Substitutions in a nanobody against a Bacteroides DUF2693 protein

Our target is a DUF2693 domain-containing protein from Bacteroides, possibly a single domain of it: MKRKIDKSKLESCKLVWKKRIAAEKGISEKCAEKTVQSCIELIERMLYGNAMIAFHKQDGTFCMEQGTLVGYEKDFHREFKITSRQMSVVYWSMEQHAWRRFMIGNLLEWKAIV

Our starting nanobody, numbered sequentially along the chain, is: QVQLQESGGGLVQPGGSLRLSCAASGRTFGIGAMSWFRQAPGKEREFVAVARRFGGETFYADSVQGRFTVSRDDAKNTVYLQMNSLKPEDTAVYYCAIASLDDDGDLSTYWGQGTQVTVSA

A model of the two together, with the target as the first chain:
């Protein structure tokens, strides 16, 4: 079944994330907006399949691995949703066989895996 | 806010078997994956096995595939590791780990205190 993010909540979350990331990273809101939009598109992809995700860990090291949100609701017994307060995105790591997370502001790029 | 308690470790001869248990208590609703890791002296902690609720999926490190079996009892919030055909290189402290989400959906990983497994002639 296809998951849909609530569109009205989505826009308020994107605004909060953008302002927070711009302030924390010391970058323009335009740059932060690109990162936020990329992150939302990644989340939407991972709800249906796999993506290769590149990001920096909090210690600054580079990480790239395949992840997904498929199985999230069954694993955690809860509906998937985003919130304005969240600072990270969880994913199932295909390589590490574990739920992991990355900080939204540290996302670099991603590609869908078919 | 999850506590994990491993049990079942001990001393066993090569070729022997042990069964480890890990019971989760506290805020245990929605435990997504229940995992086993191990750490030998002077080495990094390494993945051993995991049991997911989704699809009943299990995954194993290559070094234990075919000898170890992970299973879970969700009614008891307990994960088990059946270890057969034990070898000296399986000697380690075995830790269980779970991933859980807080109310905001943020991920936390919880670790047990560990149980010692020693395989020696």
């Amino acid at each position: 079944m296809k998951r849909k993010i609530d569109k009205s909540k989505l826009e308020s979350c994107k605004l909060v994330w953008k302002k927070r990331i711009a302030a924390e990273k010391g970058i323009s809101e335009k740059c932060a907006e690109k990162t936020v939009q990329s992150c939302i598109e990644l989340i939407e992809r991972m709800l249906y399949g796999n993506a290769m995700i590149a990001f920096h860990k909090q210690d600054g090291t580079f990480c790239m691995e395949q992840g997904t949100l498929v199985g999230y609701e069954k694993d955690f017994h809860r509906e998937f949703k985003i919130t304005s307060r969240q600072m990270s995105v969880v994913y199932w790591s295909m390589e590490q066989h574990a739920w992991r997370r990355f900080m939204i502001g540290n996302l670099l790029e991603w590609k869908a895996i078919v | 806010q999850v506590q994990l308690q491993e049990s079942g470790g001990g001393l066993v001869q090569p070729g022997g078997s042990l069964r480890l248990s890990c019971a989760a208590s506290g805020r245990t609703f929605g435990i997504g994956a229940m995992s086993w890791f191990r750490q030998a002296p002077g080495k990094e902690r390494e993945f051993v096995a995991v049991a997911r609720r989704f699809g009943g999926e299990t995954f194993y490190a290559d070094s234990v595939q075919g000898r170890f079996t992970v299973s879970r009892d969700d009614a008891k919030n307990t994960v088990y590791l059946q270890m057969n055909s034990l070898k000296p290189e399986d000697t380690a402290v075995y830790y269980c780990a779970i991933a859980s989400l807080d109310d905001d959906g943020d991920l936390s990983t919880y670790w047990g205190q560990g149980t010692q497994v020693t395989v020696s002639a």

Every structure and binding outcome here is a computational estimate, and none has been measured.

We begin in CDR1 with I31K+G32H, whose predicted affinity trails that of the starting design. Both original residues only graze the target. K31 now rests against target H77, and H32 makes a backbone hydrogen bond with target D75. But the binder's R53 loses its bond to the D75 backbone, and its L101 loses one to target R78. The new contacts seem not to repay that loss, so we keep the starting design.

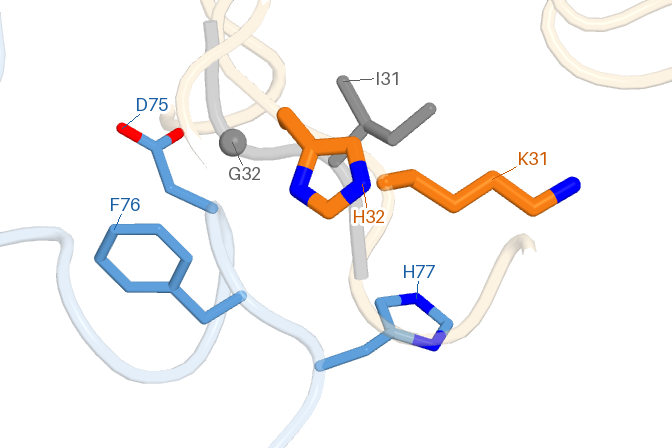
G32H and I31K beside target D75, F76 and H77, with old side chains in gray, new ones in orange and target residues in blue. Each close-up shows one of several predicted models, with close polar atoms joined by dashes; a bond that most other predictions lack is treated as absent in the text.

Adding F59Y+S100Q+L107P to the binder should make binding about the same. In CDR2, Y59 lies against target W92 and H97 just as phenylalanine does, and CDR3 position 100 stays at the fringe of target F76. P107 keeps target V90 but gives up leucine's reach to F76, W99 and R100. The contacts do not explain why that costs so little. We carry nothing forward.

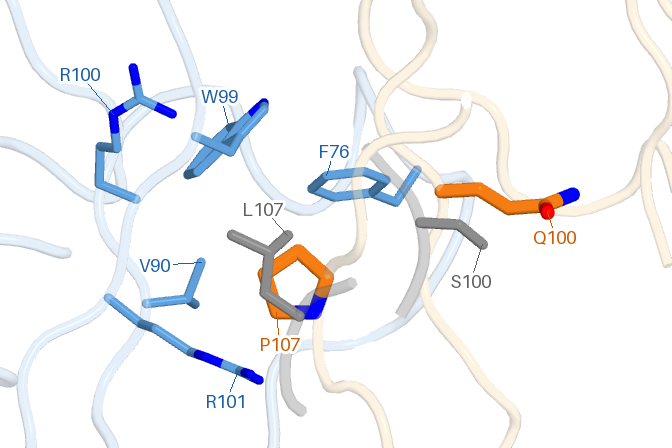
L107P and S100Q with target F76, V90, W99, R100 and R101.

What we model next is I31N+R52I+A99S, and it appears to impair binding. The binder's N31 remains peripheral, and its S99 still touches target W99. The clearest change is in CDR2, where R52 forms a salt bridge with target D75 and a hydrogen bond to the V70 backbone. Isoleucine still lies against target D75 and W92 but can make neither polar link, which may contribute to the decline. The starting design stands.

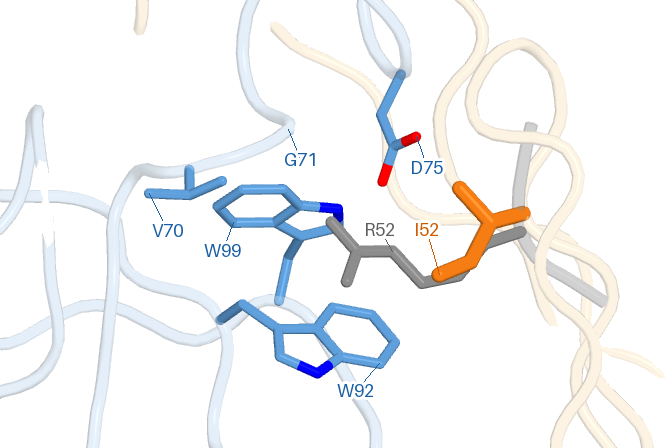
R52I with target V70, G71, D75, W92 and W99.

The predicted affinity conferred by F29N+G30S exceeds that of the starting design. In CDR1, N29 gives up phenylalanine's contact with target H77. Next door, glycine has no side chain to offer, whereas the S30 hydroxyl bonds to the backbone of target F76 and to R78. A small polar group plausibly suits this spot, though we cannot separate the substitutions. This candidate becomes the best design so far.

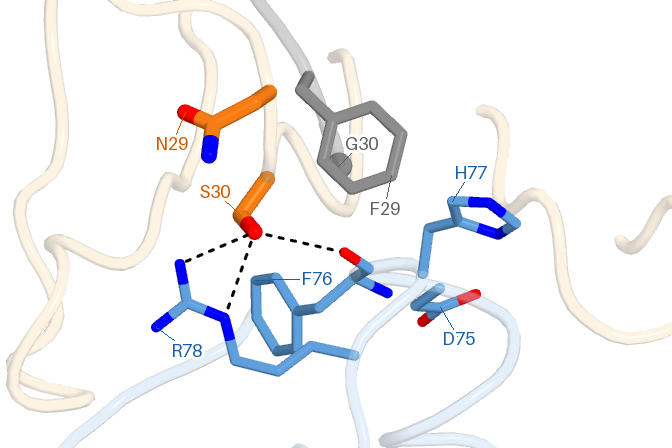
G30S and F29N with target D75, F76, H77 and R78.

Adding E57S+G105N+T109Y should make binding tighter. CDR2 position 57 has no lasting contact before or after. In CDR3, N105 hydrogen-bonds to target R78, which glycine only brushes, and Y109 reaches the backbone of target W99, where threonine makes no stable contact. These added bonds may account for the gain, and all three substitutions join the best design so far.

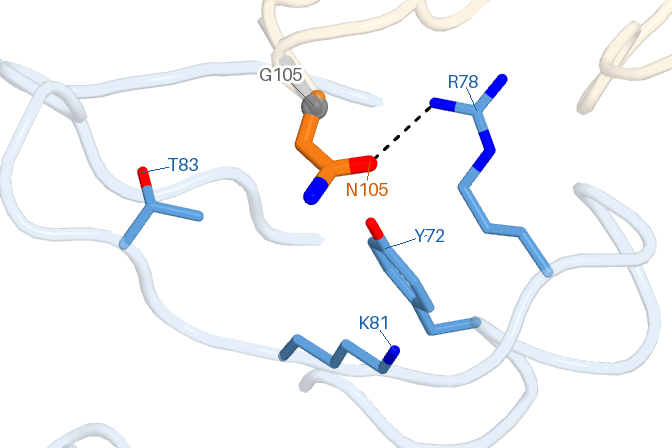
G105N with target Y72, R78, K81 and T83.

Now we model S30N+S100E, which appears to impair binding. N30 loses serine's hydrogen bonds to target F76 and R78, and E100 loses even a glancing contact with F76. Asparagine is polar too, so the inference is that position 30 depends on the length and geometry of its side chain. We keep both serines.

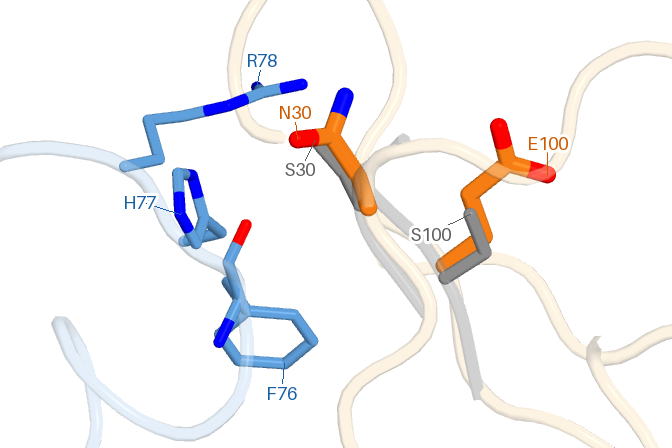
S30N and S100E with target F76, H77 and R78.

The computed affinity with G32V+L101S trails that of the best design so far. V32 adds contact with target D75, F76 and W99. In CDR3, L101 sits against target Y72, F76 and R78; serine keeps F76 and hydrogen-bonds to R78, but leaves Y72. Meanwhile the binder's S30, D102 and N105 all lose their bonds to R78. That disturbed network probably outweighs the gains, and we set the candidate aside.

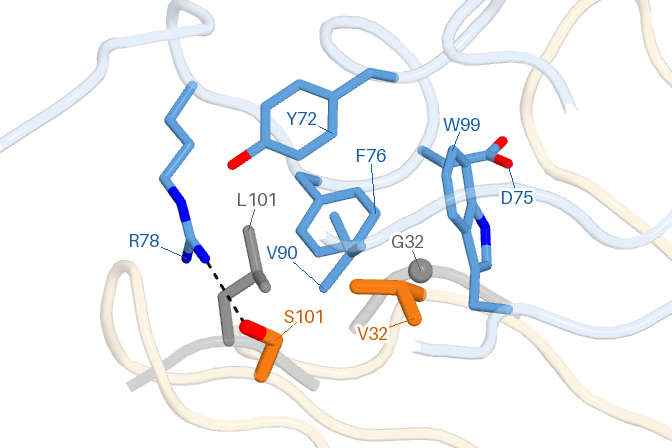
L101S and G32V with target Y72, D75, F76, R78, V90 and W99.

Adding R52L+L101V+D102W should leave binding roughly unchanged. L52 loses the salt bridge to target D75 and the bond to V70. V101 retains the target's aromatic Y72 and F76, but both it and W102 give up backbone bonds to R78. Elsewhere, the binder's D103 gains a salt bridge with R78, and its A33 a backbone bond to D75. These may compensate, suggesting that the arginine at 52 is not indispensable. The best design so far stays.

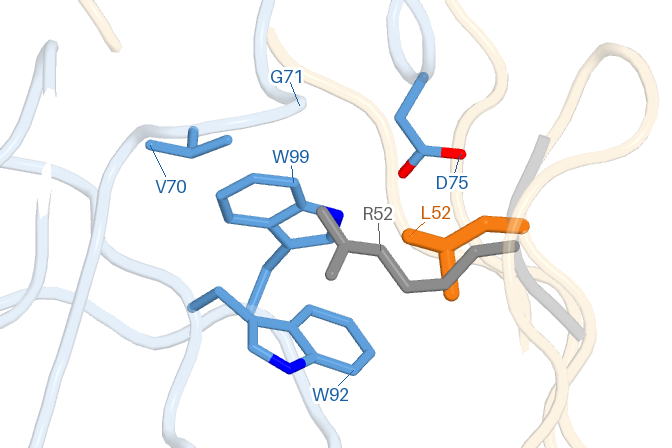
R52L with target V70, G71, D75, W92 and W99.

Here we model R52L+R53Y, and it appears to impair binding. L52 again lacks arginine's polar links. Its CDR2 neighbor Y53 keeps contact with target D75 and H77, but loses R53's side-chain bonds to H77 and the K74 and D75 backbone. The binder's F54 also lets go of target V70, G71 and D75. The loop as a whole seems less well seated, and we keep neither substitution.

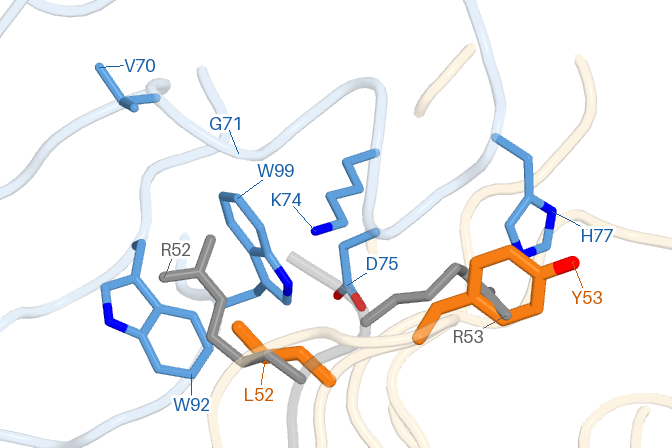
R53Y and R52L with target V70, G71, K74, D75, H77, W92 and W99.

The predicted affinity conferred by R52N+L101Y falls far below that of the best design so far. N52, short and neutral, retains only target W92. Y101 touches target F76 and R78 but loses Y72 and the backbone bond to R78, perhaps because the ring fits leucine's space poorly. With both CDR2 and CDR3 affected, we cannot apportion the cost. The candidate is dropped.

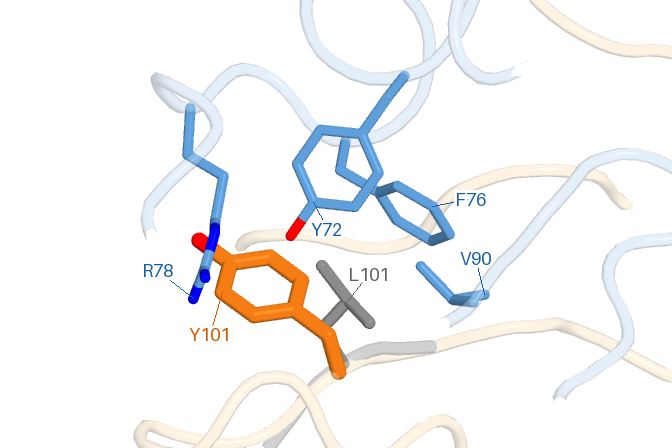
L101Y with target Y72, F76, R78 and V90.

Adding F54Y+N105G should make binding about the same. In CDR2, Y54 reproduces phenylalanine's contacts with target V70, G71 and K74, and its backbone bond to D75. G105 surrenders the bond to target R78 with little apparent cost, which cautions us against crediting N105 alone for the earlier gain. We retain F54 and N105.

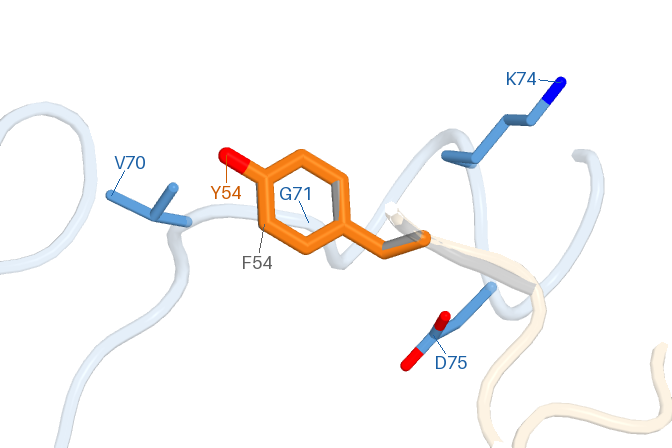
F54Y with target V70, G71, K74 and D75.

Our next modeled candidate is R52E+D102E, and it appears to impair binding severely. E52 puts a negative charge where arginine pairs with the target's negative D75, and it hardly contacts D75 or W92 at all. Repulsion is a likely contributor. In CDR3, the longer E102 also loses the backbone bond to target R78. Neither is carried forward.

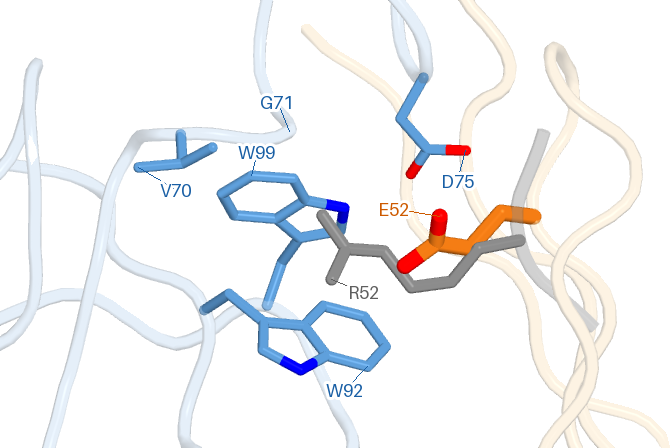
R52E with target V70, G71, D75, W92 and W99.

The computed affinity with F54W+L101W trails far behind that of the best design so far. W54 preserves phenylalanine's contacts. W101, however, loses target F76 and the backbone bond to R78. Nearby, the binder's D102 and N105 release R78, and its D104 loses a salt bridge with target R85. This pattern suggests that a bulky ring at 101 unsettles CDR3. We discard the pair.

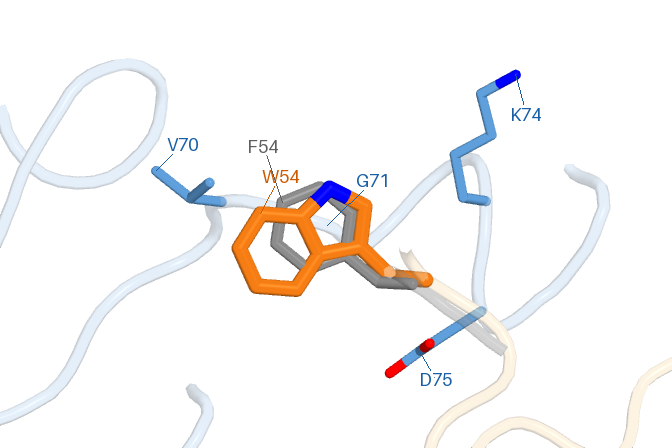
F54W with target V70, G71, K74 and D75.

Adding F59I+D106Q should make little difference to binding. I59 keeps target H97 but no longer reaches W92, while CDR3 position 106 goes from skimming target S88 to having no lasting contact. Position 59 seems to accept an aliphatic side chain as well as a ring. The best design so far is unchanged.

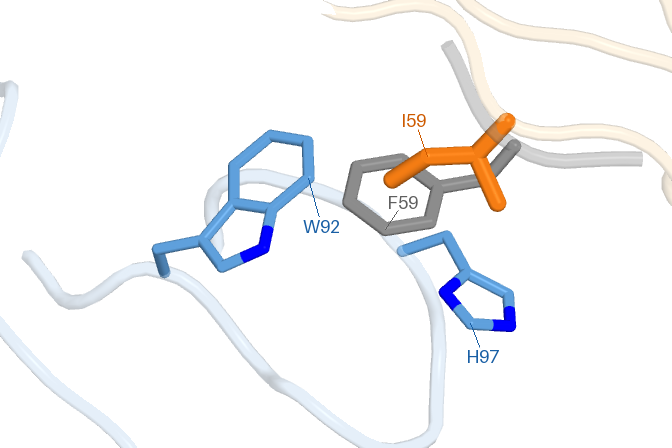
F59I with target W92 and H97.

What is modeled in this case is R52K+L101K, and it appears to impair binding greatly. K52 preserves the salt bridge with target D75, though not the bond to V70. K101 reaches target Y72, F76 and V90, but brings a positive charge close to R78, and the binder's D102 and N105 lose their bonds to that arginine. Despite new contacts from the binder's D103 and D104, repulsion is a plausible cause of the drop. We keep R52 and L101.

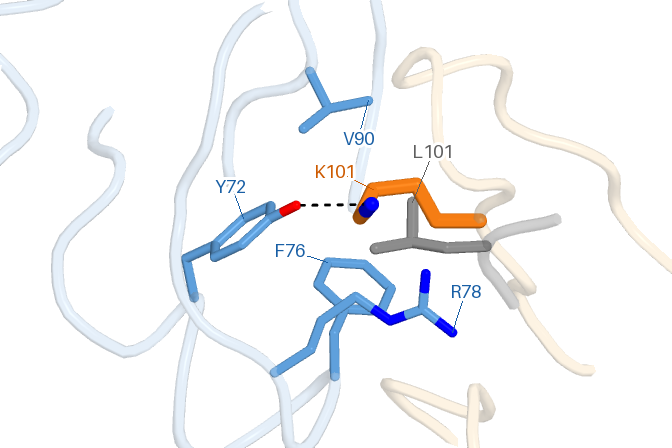
L101K with target Y72, F76, R78 and V90.

The predicted affinity conferred by A33P+R53W exceeds that of the best design so far. In CDR1, proline trades alanine's contact with target W92 for D75 and W99. W53 loses arginine's side-chain hydrogen bonds but lies against target D75 and H77, keeping its backbone bond to D75. The binder's I31, A99 and D104 gain contacts with target H77, F76 and T83 respectively, although S30 loses its bond to R78 and L107 leaves F76. Proline's rigidity and tryptophan's broad face may together improve the fit. We keep both.

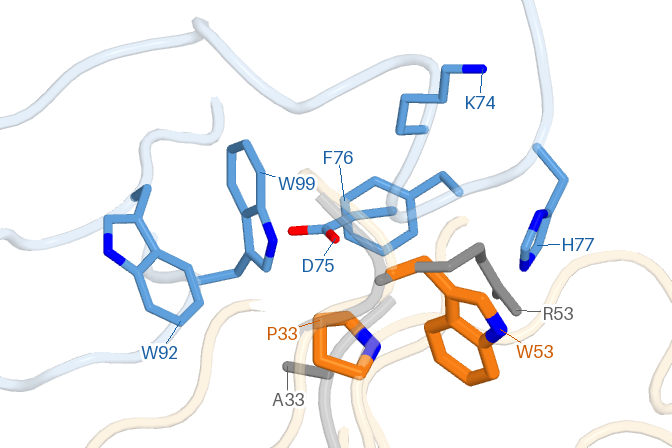
R53W and A33P with target K74, D75, F76, H77, W92 and W99.

That gives us the best design overall, carrying F29N+G30S+A33P+R53W+E57S+G105N+T109Y. It has a confidently modeled interface and is predicted to bind far better than the start: QVQLQESGGGLVQPGGSLRLSCAASGRTNSIGPMSWFRQAPGKEREFVAVARWFGGSTFYADSVQGRFTVSRDDAKNTVYLQMNSLKPEDTAVYYCAIASLDDDNDLSYYWGQGTQVTVSA

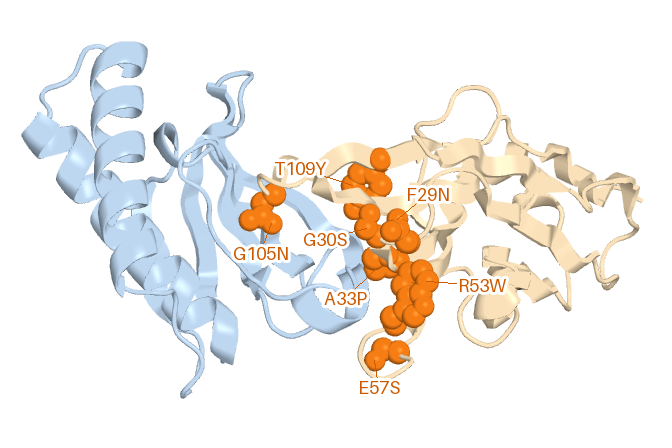
The final complex, with the target in pale blue, the binder in pale orange and side chains that differ from the start as orange spheres.

So what does this target want? The predictions favor a binder that grips its stretch from V70 to R78 along with W92 and W99. Opposite target D75, they favor arginine at binder position 52, supported by backbone bonds from W53 and F54. A medium-sized aliphatic residue at 101 suits target Y72 and F76, with leucine retained and valine tolerated in one combination. Around it, the binder's D102 and N105 bond to target R78, and D104 pairs with R85.

Binder positions 54 and 59 supply nonpolar contact and allow some variation, while L107 covers target V90, W99 and R100. The predicted gains come with a small hydroxyl at 30, proline at 33 alongside tryptophan at 53, and hydrogen-bonding side chains at 105 and 109, always in combinations that leave individual credit uncertain. The predictions argue against an acid at 52, a positive charge or large ring at 101, and new contacts that come at the expense of the network around target D75 and R78.